# Fitting a nanobody to the strands and helices of YbeY

How does a binder grip a surface where greasy and charged side chains sit side by side? On the endoribonuclease YbeY from Thiobacillus denitrificans, this site spreads across strands and a helical stretch, mixing alanine, leucine, isoleucine and aromatic rings with acids and arginines. A nanobody has to cover the nonpolar parts without burying charges that lack a partner.

All structures and binding effects described here are computed, and none is measured.

The target sequence: MAPELRLAVQFASGADDLPSRAQIRRWVAAALEHDAEITVRIVDADEAQALNRAYRDKDYVPNVLTFEYGEIAPALLGGDVVICAPVVEREAREQGKPLGHHYAHMTVHGVLHLQGYDHVDAADAERMETREAAILKRFHIPHPYHS

The starting nanobody: EVQLVESGGGVVQPGGSLRLSCAASGFYFNKFNMHWVRQAPGKGPEWVSSIDRDGSTTLYADSVKGRFTISRDNSKNTLYLQMNSLRPEDTALYYCARTGIQLPEEVLKFLFFLYSSQGTLVTVSS

The two are predicted to dock like this:
């Protein structure tokens, strides 16, 4: 059985060409390995910077922030993924990739973090990046780390 | 299923009082910070008040300080808003919300989306 997903999608950005709720749901579901309740919030630079300052003690505007809550009910993980639309747009342009592909990568990346993946050392990074690429391949998205 | 259900709204005269409740189910209530948000007709959402997981820290928007009191009862999985000295500008649909993160002051202005809840309508008129 596929993991159960309780998803909220919040659009708090004035940017154009944001992904649809349906697209975000498909990306989140593809990255799940556990039953989860997840909020994906797409924000502008002011909110992303404020969150990064408050919770990471950094002034720069991040592309994605994740907030892990662990088990919020029996056998149900909880977490939030906050994606900064103007940063994602800039990065997609700089890397020469479709905007939608970059949103998919950021979403999958955040959801894997909520489930305990990390990329602190080389072995953990390889494991996470391999998993990301496998998930994104299902959507016909090129390997984000091989150019 | 995670649910937040608001109640206690109604029609009241200026200077009156109401007590709103938000019943929570489907998650460990005591692991979350809780908030009240309101939306007046034709306006965007406005943060009203917040309370941390154990109830020891409360915060209020300037527009409601001294008139509104937020509280919670973790044994009943319920959040409350006592609203006194109500004014016509308090007329709004009131929603409760949760977060797993603590609420620094500068983030409070961004906590204004409501999930699948109907809210409870408060109308203050003579």
């Amino acid at each position: 059985m596929a993991p159960e997903l309780r998803l909220a999608v919040q659009f708090a950005s004035g940017a154009d060409d944001l992904p649809s709720r349906a697209q975000i749901r498909r990306w989140v579901a593809a990255a799940l390995e556990h039953d989860a309740e997840i909020t994906v919030r797409i924000v502008d630079a002011d909110e992303a910077q404020a969150l990064n300052r408050a919770y990471r003690d950094k002034d720069y505007v991040p592309n994605v922030l994740t907030f892990e809550y662990g088990e919020i009910a029996p056998a149900l993980l909880g977490g939030d993924v906050v994606i900064c639309a103007p940063v994602v747009e800039r990065e997609a342009r700089e890397q020469g990739k479709p905007l939608g592909h970059h949103y998919a990568h950021m979403t999958v990346h955040g959801v894997l973090h909520l489930q305990g993946y990390d990329h602190v050392d080389a072995a953990d990074a390889e494991r996470m990046e391999t998993r990301e690429a496998a998930i994104l391949k299902r959507f016909h998205i090129p390997h984000p780390y091989h150019s | 299923e995670v649910q937040l259900v608001e109640s206690g709204g109604g029609v009241v005269q200026p200077g009156g009082s109401l007590r709103l409740s938000c019943a929570a189910s489907g998650f460990y209530f005591n692991k979350f910070n809780m908030h009240w948000v309101r939306q007046a007709p034709g306006k965007g959402p406005e943060w009203v008040s917040s309370i941390d997981r154990d109830g020891s820290t409360t915060l209020y928007a300037d527009s409601v300080k001294g008139r509104f009191t937020i509280s919670r009862d973790n044994s009943k999985n319920t959040l409350y808003l006592q609203m006194n000295s109500l004014r016509p500008e308090d007329t709004a649909l009131y929603y409760c919300a949760r977060t797993g993160i603590q609420l620094p002051e500068e983030v409070l202005k961004f906590l204004f989306f409501l999930y699948s809840s109907q809210g409870t309508l408060v109308t203050v008129s003579s």

Numbering runs sequentially along each chain, not by an antibody scheme. Each variant is compared with the parent sequence, meaning the best design so far.

## The CDR1 and CDR3 loops

What does Y28V do in the binder's first loop, CDR1? Computed binding goes down sharply. Tyr28 lies against target Glu71, Ile72, Ala73 and Pro74, and its backbone hydrogen-bonds to that of Ile72. Valine gives no reliable bound structure, plausibly because it is too short to cover the same surface.

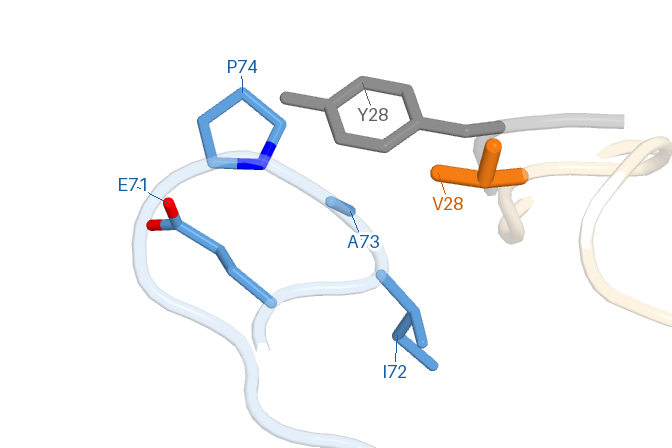
Y28V beside target Glu71, Ile72, Ala73 and Pro74, with the old side chain gray, the new one orange and target residues blue. These views use one predicted model apiece and draw its polar contacts as dashes; a bond that most other predictions lack is treated as absent in the text.

How does L103M fare in the long CDR3 loop? It scores about level with the parent sequence, which keeps its leucine. Both side chains only graze target Tyr55, so the exchange seems to alter little.

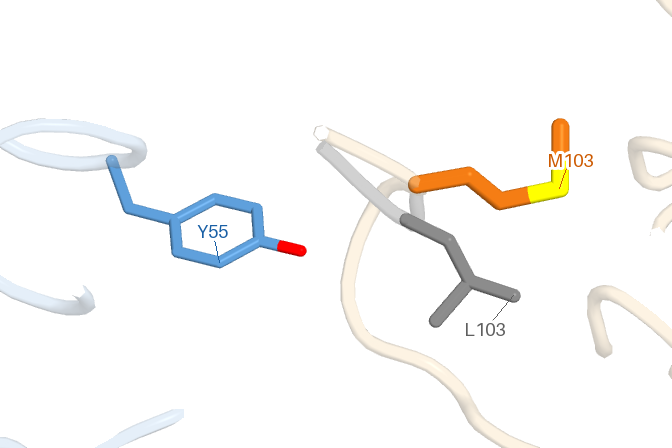
L103M next to target Tyr55.

What about Y115V, at the end of CDR3? This variant underperforms in silico. Binder Tyr115 has no consistent target contact at this stage, and the valine version cannot be placed with confidence, so the contacts leave the loss unexplained.

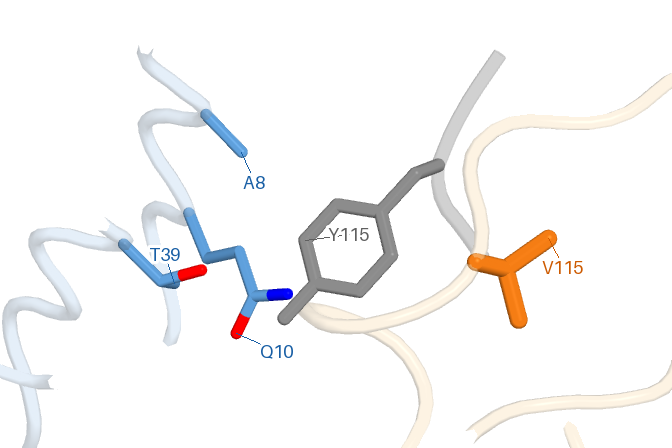
Y115V laid onto the earlier design's pose, with target Ala8, Gln10 and Thr39.

And R98Y, at the base of that loop? It scores below the parent sequence. Binder Arg98 forms a salt bridge with Glu37 on a target strand. Tyrosine has no positive charge to offer, which probably explains both the drop and the uncertain binding geometry.

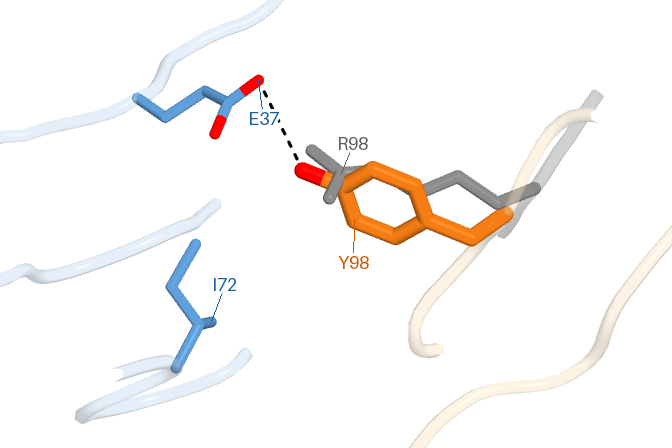
R98Y with target Glu37 and Ile72.

## Along the target helix

What follows from P104W in the middle of CDR3? Computed binding goes down. The compact proline rests on target Ala54, whereas tryptophan yields no dependable model of the complex. Its double ring may be too bulky this close to the helix.

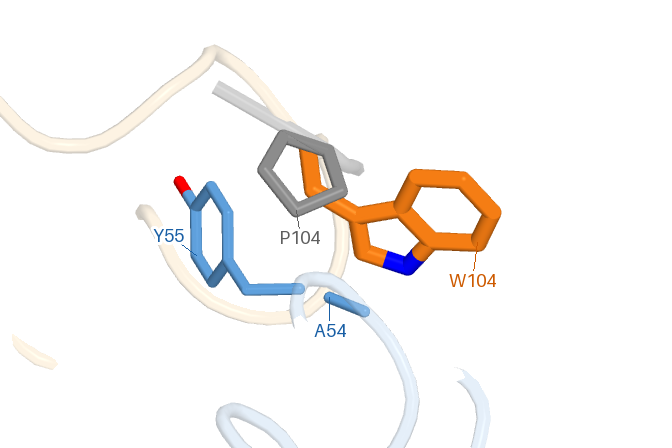
P104W near target Ala54 and Tyr55.

How does V107Y compare, a little further along? It is inferior by the score. Binder Val107 nestles against target Ala50 and Leu51, a nonpolar patch suited to a small aliphatic group. With tyrosine the binder's placement is unresolved, possibly because of crowding.

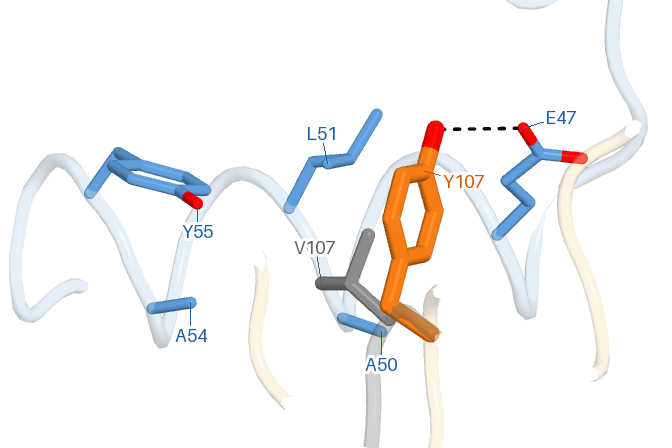
V107Y among target Glu47, Ala50, Leu51, Ala54 and Tyr55.

## Facing the target strands

What happens when L111N makes a CDR3 position polar? The variant outperforms in silico and becomes the parent sequence. Leu111 has no persistent target contact, and asparagine merely brushes target Arg41, too little to explain the gain. A polar amide may simply suit a position that the target does not cover.

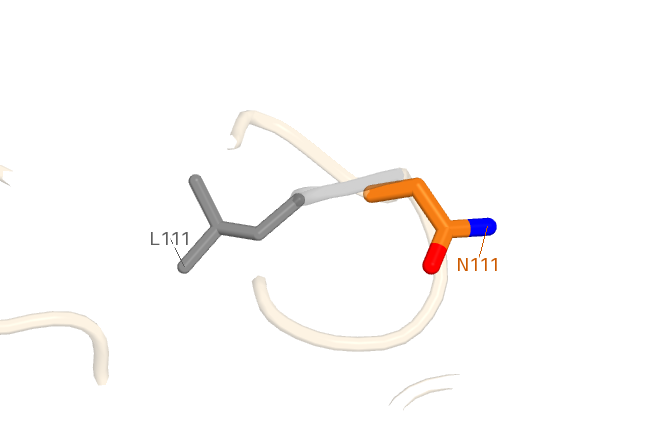
L111N, with no target residue close enough to be drawn.

Back in CDR1, what is the effect of Y28D? It scores far below the parent sequence. Tyrosine's fit along target Glu71 to Pro74 gives way to an ill-defined complex. Aspartate might repel Glu71, but neutral valine also does badly, so the missing ring is the likelier shared cause.

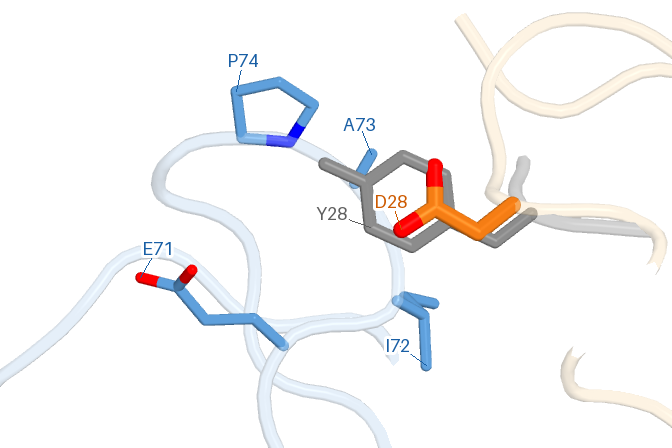
Y28D beside target Glu71, Ile72, Ala73 and Pro74.

What if G100L adds a side chain early in CDR3? Computed binding goes down steeply. Gly100 makes only glancing contact with target Tyr69, and the leucine variant has no trustworthy placement. There may be no room here, or the loop may need backbone angles that favor glycine.

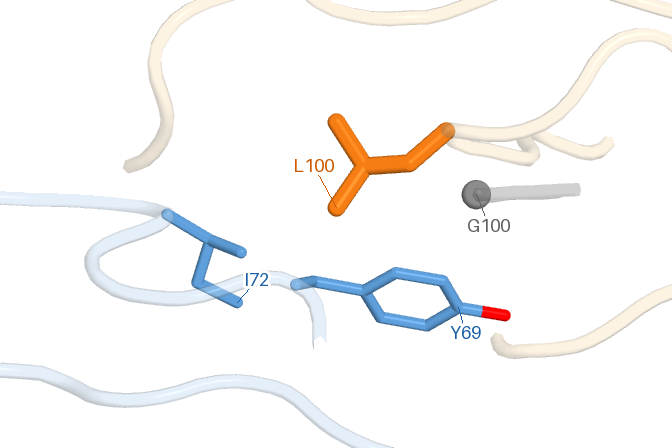
G100L with target Tyr69 and Ile72.

How does CDR1 respond to a different ring, through F27H? The variant underperforms badly in silico. Phe27 only skims target Ile72 and Ala73, so direct contact hardly explains why histidine leaves the complex uncertain. The more hydrophobic phenyl ring may support the loop that presents binder Tyr28.

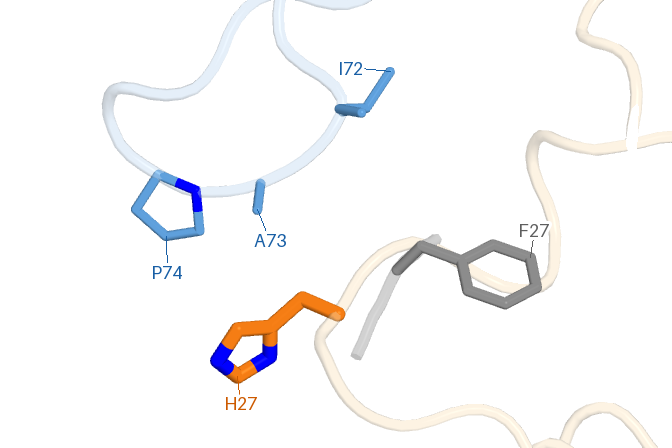
F27H near target Ile72, Ala73 and Pro74.

What does L114P bring to the end of CDR3? It is superior by the score and is carried forward. Leucine scarcely reaches target Gln10, while proline sits against target Thr39 and Asp80 and makes a backbone hydrogen bond to Thr39. Its ring restricts the backbone, perhaps holding this segment in a shape that fits the strands.

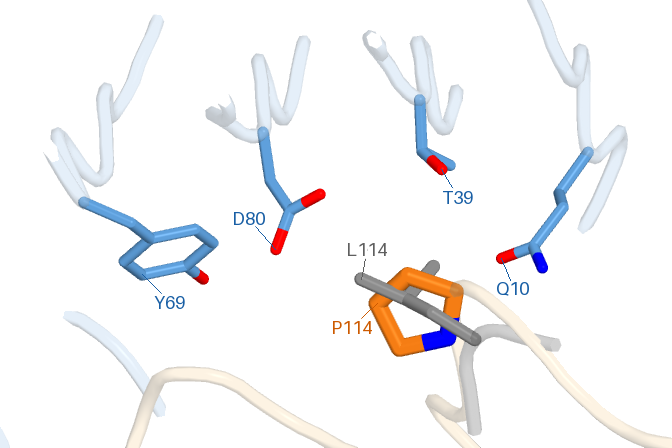
L114P with target Gln10, Thr39, Tyr69 and Asp80.

## Around target Ala54 and Tyr55

Where does Q102P, earlier in CDR3, leave the design? It scores above the parent sequence and is kept. Glutamine and proline both make a backbone hydrogen bond to target Tyr55, and binder Val107 loses its contact with target Ala50. The contacts do not account for the gain, which may come from a stiffer loop.

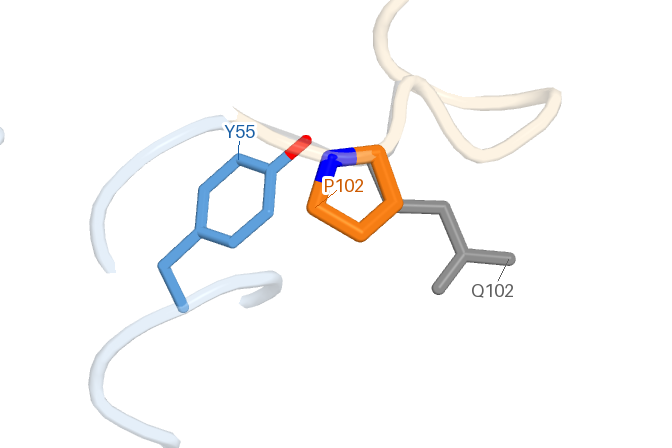
Q102P next to target Tyr55.

What if P102I then replaces that proline? Computed binding goes down by a wide margin. The backbone hydrogen bond to target Tyr55 disappears, leaving isoleucine in only faint contact with it. A nonpolar side chain alone is apparently insufficient, and a branched one may shift the backbone.

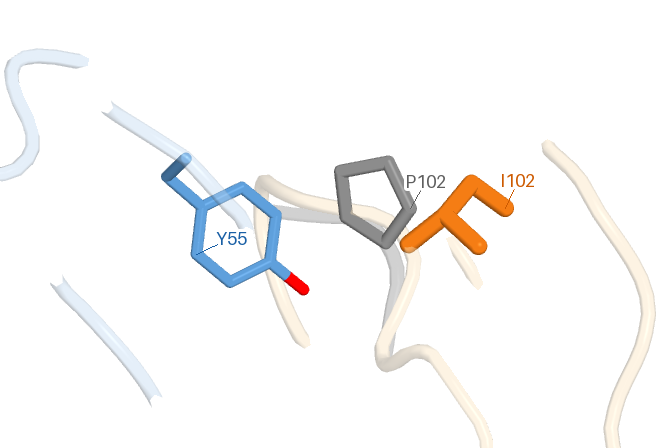
P102I next to target Tyr55.

How does a negative charge fare nearby, with P104D? The variant outperforms in silico, and the substitution stays. Pro104, by now resting on target Tyr55, gives way to an aspartate against Ala54. Binder Pro102 gains contacts with target Ala54 and Phe67, and binder Phe32 reaches target Tyr69. In exchange, Pro102 loses its hydrogen bond to Tyr55, and binder Ile101 leaves Tyr55 and Tyr69. Given the tryptophan result, a small polar residue may let the loop settle where a bulky one cannot.

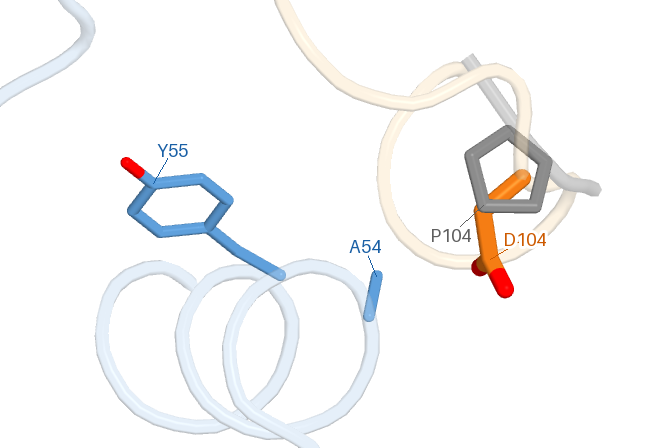
P104D near target Ala54 and Tyr55.

What comes of lengthening a CDR3 side chain with V107M? It is far inferior by the score. Methionine keeps valine's contacts with target Ala50 and Leu51 and adds Tyr55. Binder Ile101 and Asp104 also meet Tyr55, and Pro102 regains its hydrogen bond there. However, Pro102 leaves target Ala54 and Phe67, and binder Phe32 leaves target Tyr69. As with tyrosine at this position, extra bulk may disturb the wider fit.

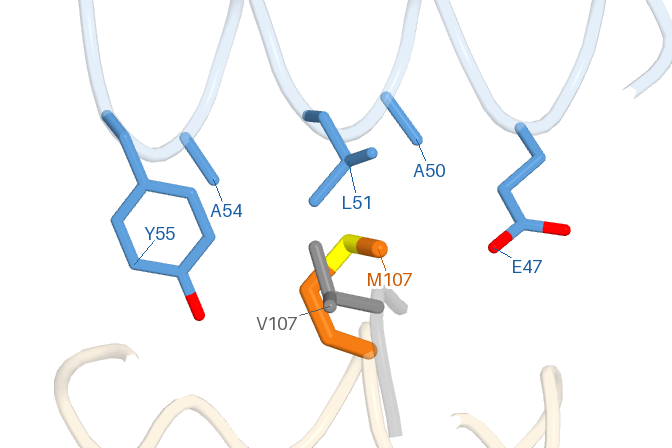
V107M among target Glu47, Ala50, Leu51, Ala54 and Tyr55.

And what of trimming a ring to a methyl group, with P102A? This variant scores far below the parent sequence. Proline touches target Ala54, Tyr55 and Phe67, but alanine keeps only Tyr55, adding a backbone hydrogen bond to it. Binder Ile101 and Val107 gain contact with Tyr55, and binder Phe110 with target Ala50, while binder Phe32 loses target Tyr69. Glutamine, isoleucine and alanine all trail proline, suggesting that its shape and rigidity matter more than the hydrogen bond.

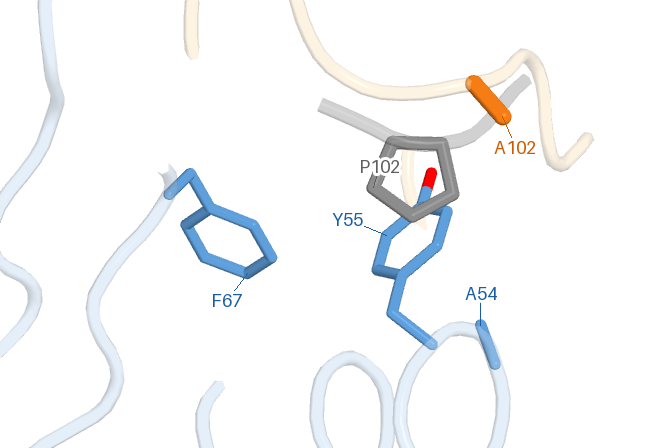
P102A with target Ala54, Tyr55 and Phe67.

## The whole interface

The best design carries Q102P+P104D+L111N+L114P. It scores far above the starting nanobody, and its interface is predicted with confidence.

Its sequence: EVQLVESGGGVVQPGGSLRLSCAASGFYFNKFNMHWVRQAPGKGPEWVSSIDRDGSTTLYADSVKGRFTISRDNSKNTLYLQMNSLRPEDTALYYCARTGIPLDEEVLKFNFFPYSSQGTLVTVSS

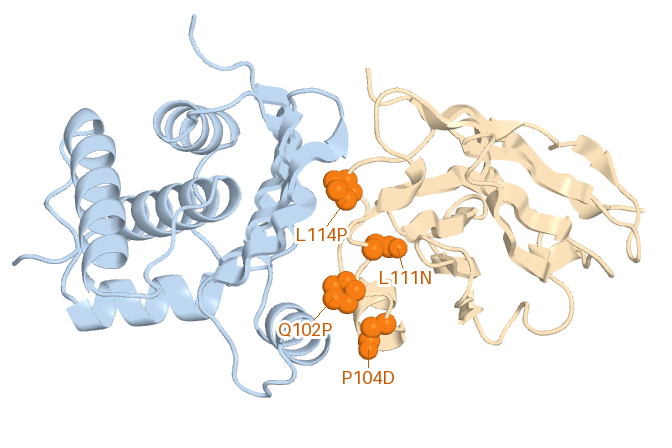
The whole final complex, with the target pale blue, the binder pale orange and side chains that differ from the start as orange spheres.

On the strand side, the predictions favor aromatic residues in CDR1. Binder Tyr28 covers target Glu71 to Pro74, Phe32 meets Tyr69 and Ile72, and Phe27 is preferred to histidine. Binder Lys31 adds a hydrogen bond to the Glu71 backbone. In CDR3, a positive Arg98 pairs with target Glu37, which binder Tyr115 now also touches. Binder Pro114 rests on target Thr39, and Phe112 lies against Arg41, Asp80 and Val82.

Toward the helix, the predictions favor compact binder residues: Gly100, a rigid Pro102 against target Ala54, Tyr55 and Phe67, Asp104 by Ala54, and Val107 on Ala50 and Leu51. Binder Glu106 pairs with target Arg53, and binder Phe110 covers target Asp46 and Glu47, though neither is tested by substitution. Next to Phe110, polar Asn111 is preferred to leucine.

The changes to avoid, by these predictions, are removing the tyrosine rings at binder positions 28 and 115, giving up the charge at 98 or the proline at 102, and putting bulky side chains at 100, 104 or 107. Extra contact with target Tyr55 does not appear to compensate for a poorer fit across the rest of the site.